User: How does this 85-residue minibinder sit on its target, the replicative helicase inhibitor G39P N-terminal domain-containing protein from Bacillaceae?

Starting binder: SEEEKEQRRLELEIIERLKEKFNKLLREVTTEESKKRLKRVFNISVQQHKAKVRSKDISEELAKEVLDRYEKLREEFYKKIKAKQ

Target: MTLEQVEQILNTINAAYARFEVTDERMVLWTELLQDMDYEKVNYRLKQHIKNNKFPPSIAEISVYEAPKNEHLEKVKQWEREGAERIEREKNRPKPPNPFA

Computed backbone of the complex, before any changes:
Amino acid sequence: MTLEQVEQILNTINAAYARFEVTDERMVLWTELLQDMDYEKVNYRLKQHIKNNKFPPSIAEISVYEAPKNEHLEKVKQWEREGAERIEREKNRPKPPNPFA
Amino acid sequence: SEEEKEQRRLELEIIERLKEKFNKLLREVTTEESKKRLKRVFNISVQQHKAKVRSKDISEELAKEVLDRYEKLREEFYKKIKAKQ
């Protein structure tokens, strides 16, 4: 999804929900989280949300993951295991906390 | 300072991921309005990352190195934006 498409998603929400503001900080976060998602699928879910809900969506409510059913979940679990194995190889060294925590 | 070496690796990885994400967005930008917006979004993202670095319990030397790298990333990205058609 392009930056222009992310902005269009946010403007659609602002048009549907008066209390939802399009700020620069919101642009940064929503761009980061939606960048790798398909615009048309996210936009479809957004329009369904607007039809059925009085409140603006969370990102999770309109997110689209390209997963064949269980295969994507298994890949994510594999990546998490591979990350954990790297951590285990270095556990004789104290690791700093995740910088995002 | 083995903790410091690992922290340095994490901070450099964060910078590289940020660079890759924004380079991708820049390749997709087609209008002058989108370029201006991308520049604004990038600047805020860099400032947020720098603020996180300043709040960490790390050495002044490491913090300075990482903050300088964010400034270099900002300068390089501004040049790329300016050079985009």

Expert: Two binder helices lie against a largely helical site. On helix 1, K21, L25 and E28 together cover target T2, T31 and Q35. On helix 2, L38, V41 and I44 meet a hydrophobic patch around target L3 and V28, while binder R37 and R40 form salt bridges with target E7 and D24, respectively. All structures and binding effects here are computed, not measured.

User: The first design changes F to Y at position 22 in helix 1, where F has no steady target contact. Is it a better binder?

Expert: Yes, it is predicted to be better. Binder Y22 rests against target E32 and hydrogen-bonds to it, and binder S45 gains a hydrogen bond there too. The added hydroxyl probably lets the ring engage the carboxylate. This becomes the parent sequence, the basis for further substitutions.

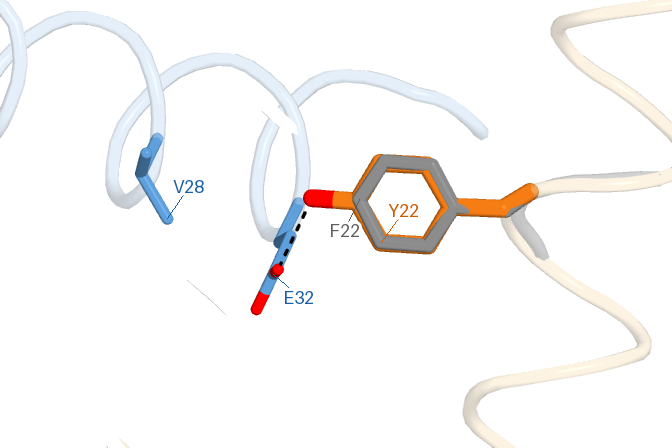
F to Y at position 22 near target V28 and E32, with the old binder overlaid on the new pose, the old side chain gray, the new orange and target residues blue. Throughout, dashed lines are the polar contacts of just the one model drawn; only those that persist from model to model count as bonds in the text.

User: Next come I to V at position 14, Y to V at 22 and L to F at 25, all in helix 1. I14 has no steady partner, Y22 bonds to target E32, and L25 touches target T31 and Q35. Is binding preserved?

Expert: No, predicted binding is greatly reduced, with no reliable pose. Losing the hydroxyl or crowding position 25 could be responsible, but the effects cannot be separated.

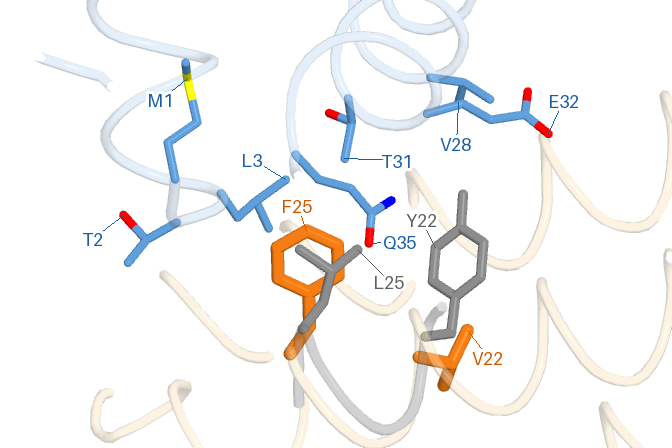
L to F at position 25 and Y to V at 22, near target T31, E32 and Q35.

User: Categorise L to F at position 25 with R to F at both 37 and 40. The leucine touches target T31 and Q35, and the helix 2 arginines pair with target E7 and D24.

Expert: Strongly affinity-reducing, as modelled. No dependable complex emerges. Phenylalanine cannot replace either salt bridge, a plausible cause, though position 25 may contribute.

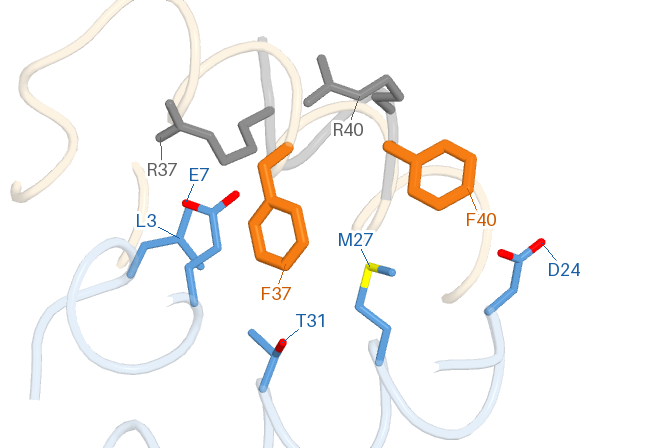
R to F at positions 37 and 40, near target E7, D24 and M27.

User: Binder V41, in helix 2, touches target M27 and V28. Does binding get worse or better with V to I at position 41?

Expert: Better, the prediction says. I41 lies against target V28 and T31, so its extra carbon may fill this largely nonpolar spot more fully. The substitution joins the parent sequence.

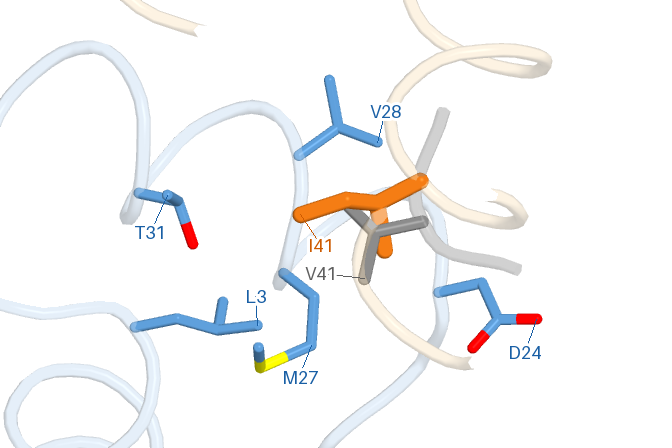
V to I at position 41, near target M27, V28 and T31.

User: In helix 2, take E to R at position 33, H to R at 49 and K to R at 52. H49 grazes target E32, and the others lack steady contacts. Does this design bind better than the parent sequence?

Expert: Yes, it is computed to bind better. R33 forms a salt bridge with target E7 and R49 with target E32, while R52 finds no lasting partner. Positive charge probably suits this acidic surface, though no substitution earns the credit alone. All three carry forward.

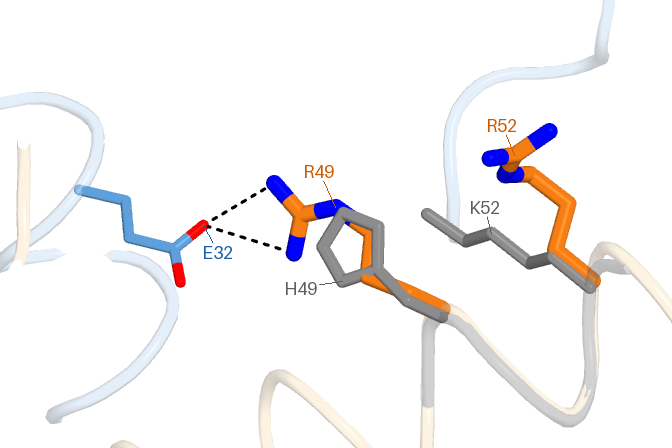
H to R at position 49 and K to R at 52, with target E32 and the old binder overlaid on the new pose.

User: Binder K21, in helix 1, now bonds to the backbone of target E32, contacts target Q35 and pairs with target D36. Is binding preserved with K to E at position 21?

Expert: No, it is expected to fall sharply, and the binder cannot be placed with confidence. Reversing the charge probably turns attraction to target D36 into repulsion.

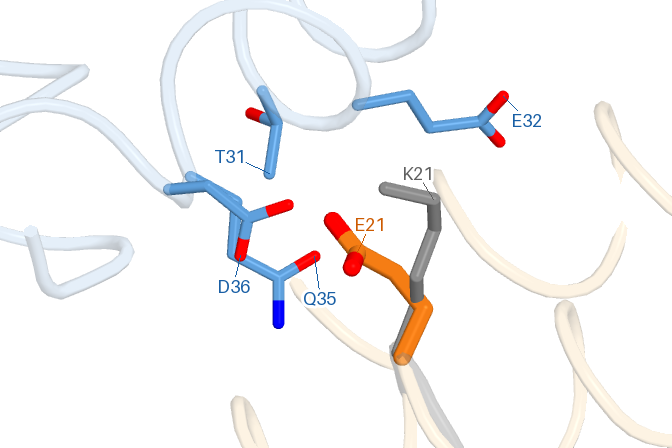
K to E at position 21, overlaid on the earlier pose near target E32, Q35 and D36.

User: Categorise E to R at position 13, E to S at 28 and R to I at 49. In helix 1, E13 has no steady contact and E28 touches target T2. Binder R49 pairs with target E32.

Expert: Predicted to be strongly affinity-reducing. S28 still touches target T2, but R13 and I49 have no stable partners. Binder K24 gains a salt bridge to target D36, while binder K21 and Y22 lose their hydrogen bonds to target E32. Disruption around that glutamate is a likely cause, though no substitution is isolated.

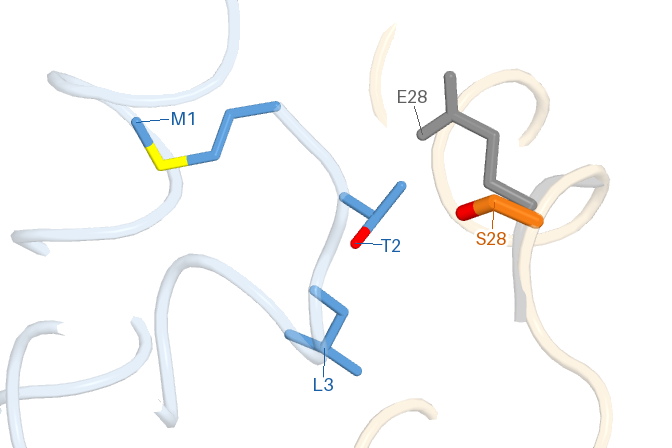
E to S at position 28, near target M1, T2 and L3.

User: Is binding worse or better with L to F at position 10, a helix 1 site without steady target contact?

Expert: Most likely neither, according to the prediction. F10 does not engage the target either, which may explain the tolerance. The parent sequence keeps leucine.

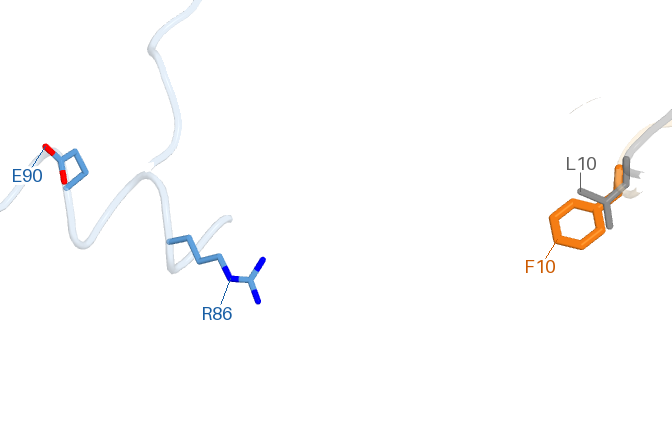
L to F at position 10, with target R86 and E90.

User: Binder L25 now nestles against target L3, T31 and Q35. Does L to P at position 25 make a better binder?

Expert: No, it is predicted to be far poorer, with no trustworthy pose. Proline lacks the backbone hydrogen-bond donor a helix uses, so it may distort helix 1 as well as remove leucine's packing.

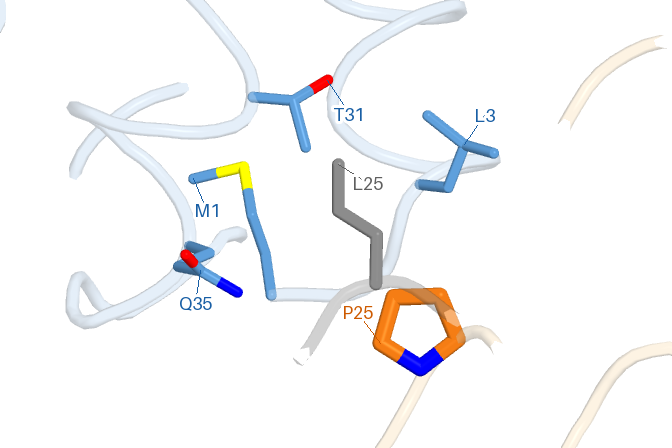
L to P at position 25, near target L3, T31 and Q35.

User: In helix 1, take R to Y at position 17, K to N at 21 and K to Q at 24. R17 has no steady partner, K21 engages target E32, Q35 and D36, and K24 brushes target Q35. Is binding preserved?

Expert: No, modelled binding is reduced. Y17 reaches target L73 and K77, and Q24 still brushes target Q35. N21 holds target Q35 but loses the other partners. The lost lysine interactions may outweigh the new packing, although the substitutions are only seen together.

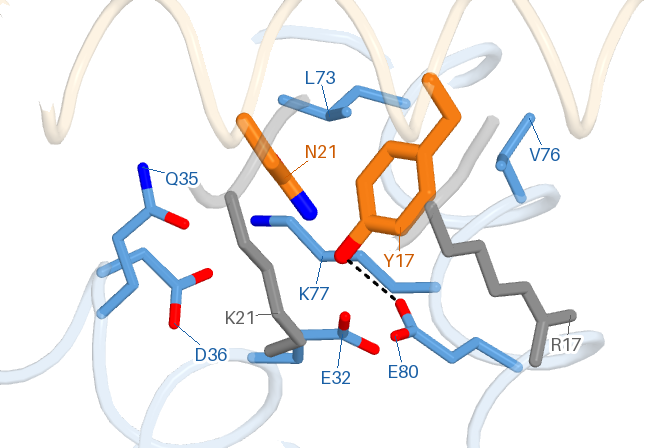
K to N at position 21 and R to Y at 17, near target Q35, D36, L73 and K77.

User: Binder I44, in helix 2, leans on target D24 and V28. Categorise I to N at position 44.

Expert: Strongly affinity-reducing in the prediction, which leaves the pose uncertain. A polar amide is probably a poor substitute for hydrocarbon against target V28.

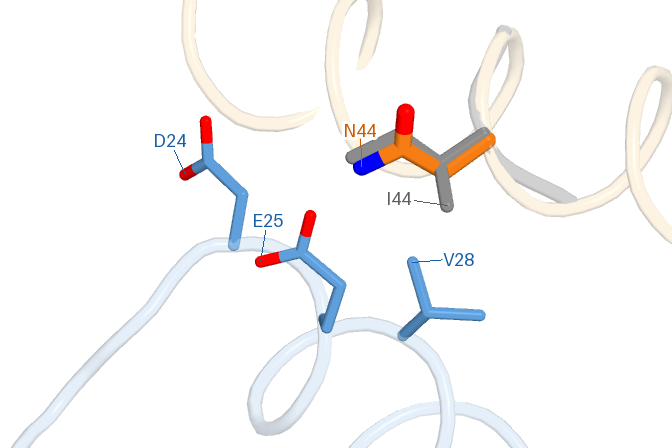
I to N at position 44, overlaid on the earlier pose near target D24, E25 and V28.

User: Consider K to M at position 24, L to Q at 38 and I to L at 44. K24 skims target Q35, L38 touches target L3, and I44 meets target D24 and V28. Is binding worse or better?

Expert: Much worse is the prediction, and no convincing complex forms. Glutamine may spoil the hydrophobic contact with target L3, and leucine's different branching may fit poorly at 44, but the blame cannot be assigned.

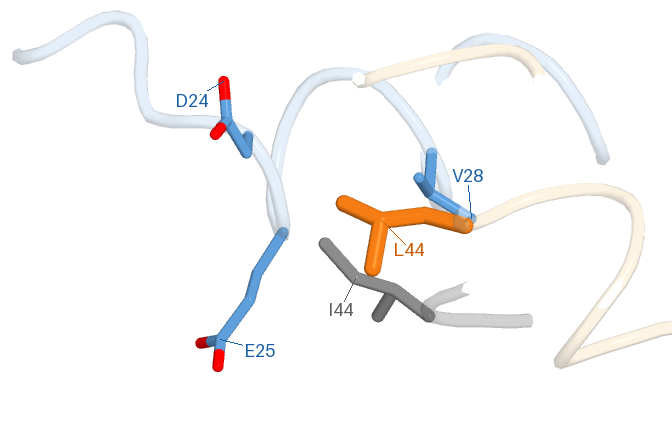
I to L at position 44, near target D24, E25 and V28.

User: Binder K82, in helix 3, has no steady target contact. Does K to E at position 82 give a better binder?

Expert: No, it is computed to be poorer. E82 also lacks a partner, so contacts do not explain this. Added negative charge might be unfavorable opposite an acidic site.

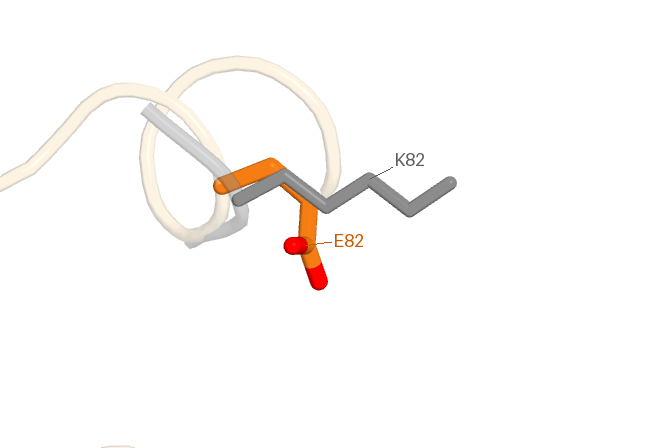
K to E at position 82, with no target residue close enough to draw.

User: Binder E28 touches target T2. Is binding preserved with E to D at position 28?

Expert: No, predicted binding is reduced. D28 still touches target T2, and binder E13 gains a hydrogen bond to target H72, so the contacts offer no clear cause. Aspartate's lower helix propensity may matter.

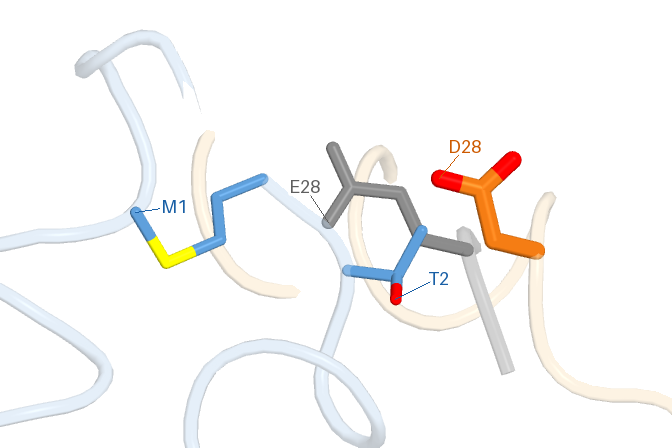
E to D at position 28, near target M1 and T2.

User: Binder S34, in helix 2, sits against target E4 and hydrogen-bonds to it. Categorise S to N at position 34.

Expert: Affinity-reducing, as computed. N34 keeps both interactions, leaving the decline unexplained. The larger side chain may simply fit less comfortably.

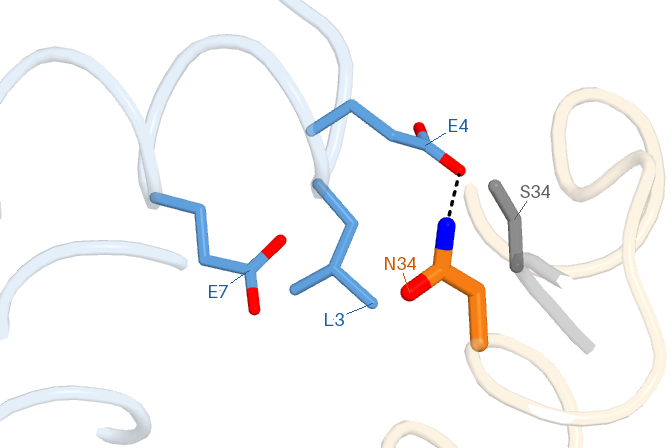
S to N at position 34, near target L3, E4 and E7.

User: Take E to K at position 13, L to Q at 18 and L to A at 38. In helix 1, E13 lacks a steady partner and L18 grazes target E32. Binder L38 meets target L3. Is binding worse or better?

Expert: It is expected to be much worse, with no reliable placement. Removing both leucines may weaken packing within the binder or against target L3, though their separate effects are unknown.

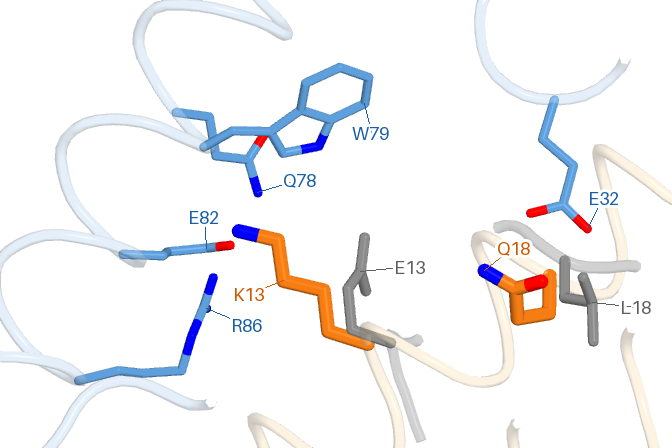
E to K at position 13 and L to Q at 18, overlaid on the earlier pose with target E32, W79 and E82.

User: Binder Q48, in helix 2, only just reaches target V28. Does Q to F at position 48 make a better binder?

Expert: No, it is modelled as poorer, even though F48 lies against target E25 and V28. The added contact does not explain that, but covering a carboxylate with a nonpolar ring may carry a cost.

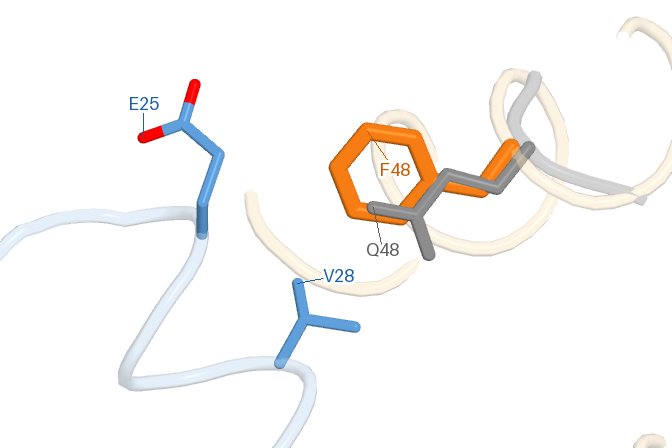
Q to F at position 48, near target E25 and V28.

User: Binder R37 now forms salt bridges with target E7 and D24 and rests on target M27. Is binding preserved with R to V at position 37?

Expert: No, predicted binding drops steeply, and no pose is dependable. Short, uncharged valine probably cannot replace a side chain that spans both acids.

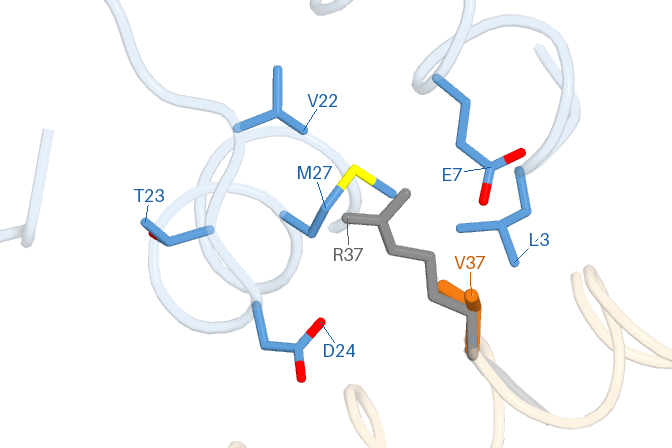
R to V at position 37, overlaid on the earlier pose near target E7, D24 and M27.

User: Which design is best overall?

Expert: The one combining F to Y at position 22, E to R at 33, V to I at 41, H to R at 49 and K to R at 52. It is predicted to bind far better than the start, with a confidently modelled interface.

Final binder: SEEEKEQRRLELEIIERLKEKYNKLLREVTTERSKKRLKRIFNISVQQRKARVRSKDISEELAKEVLDRYEKLREEFYKKIKAKQ

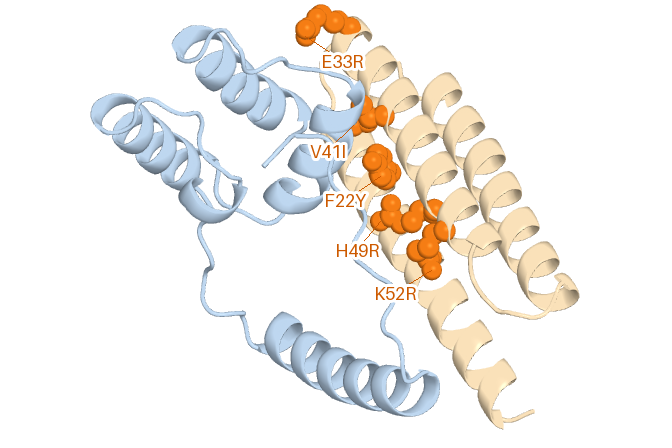
The final complex, with the target pale blue, the binder pale orange and side chains that differ from the start as orange spheres.

User: What does this target want from a binder?

Expert: The predictions favor a hydrophobic center bordered by positive charges and hydrogen-bond donors. Aliphatic side chains at binder L25, L38, I41 and I44 cover target L3, V28 and T31, with isoleucine preferred to valine at 41.

Around them, long basic side chains meet acids: binder K21 reaches target D36, and binder R33, R37 and R40 together serve target E7 and D24. Target E32 gathers binder Y22, S45 and R49, while target E4 takes hydrogen bonds from binder T30 and S34. Single substitutions support K21, Y22, L25, E28, S34, R37, I41 and I44 over the alternatives tried. Evidence for the other interface positions comes from combined substitutions or contacts alone.

The predictions argue against acids at binder positions 21 and 82, proline at 25, a polar residue at 44, and hydrophobic replacements for the salt-bridging arginines. Even conservative changes at 28 and 34 lower predicted binding, and extra contact, as with phenylalanine at 48, need not improve it.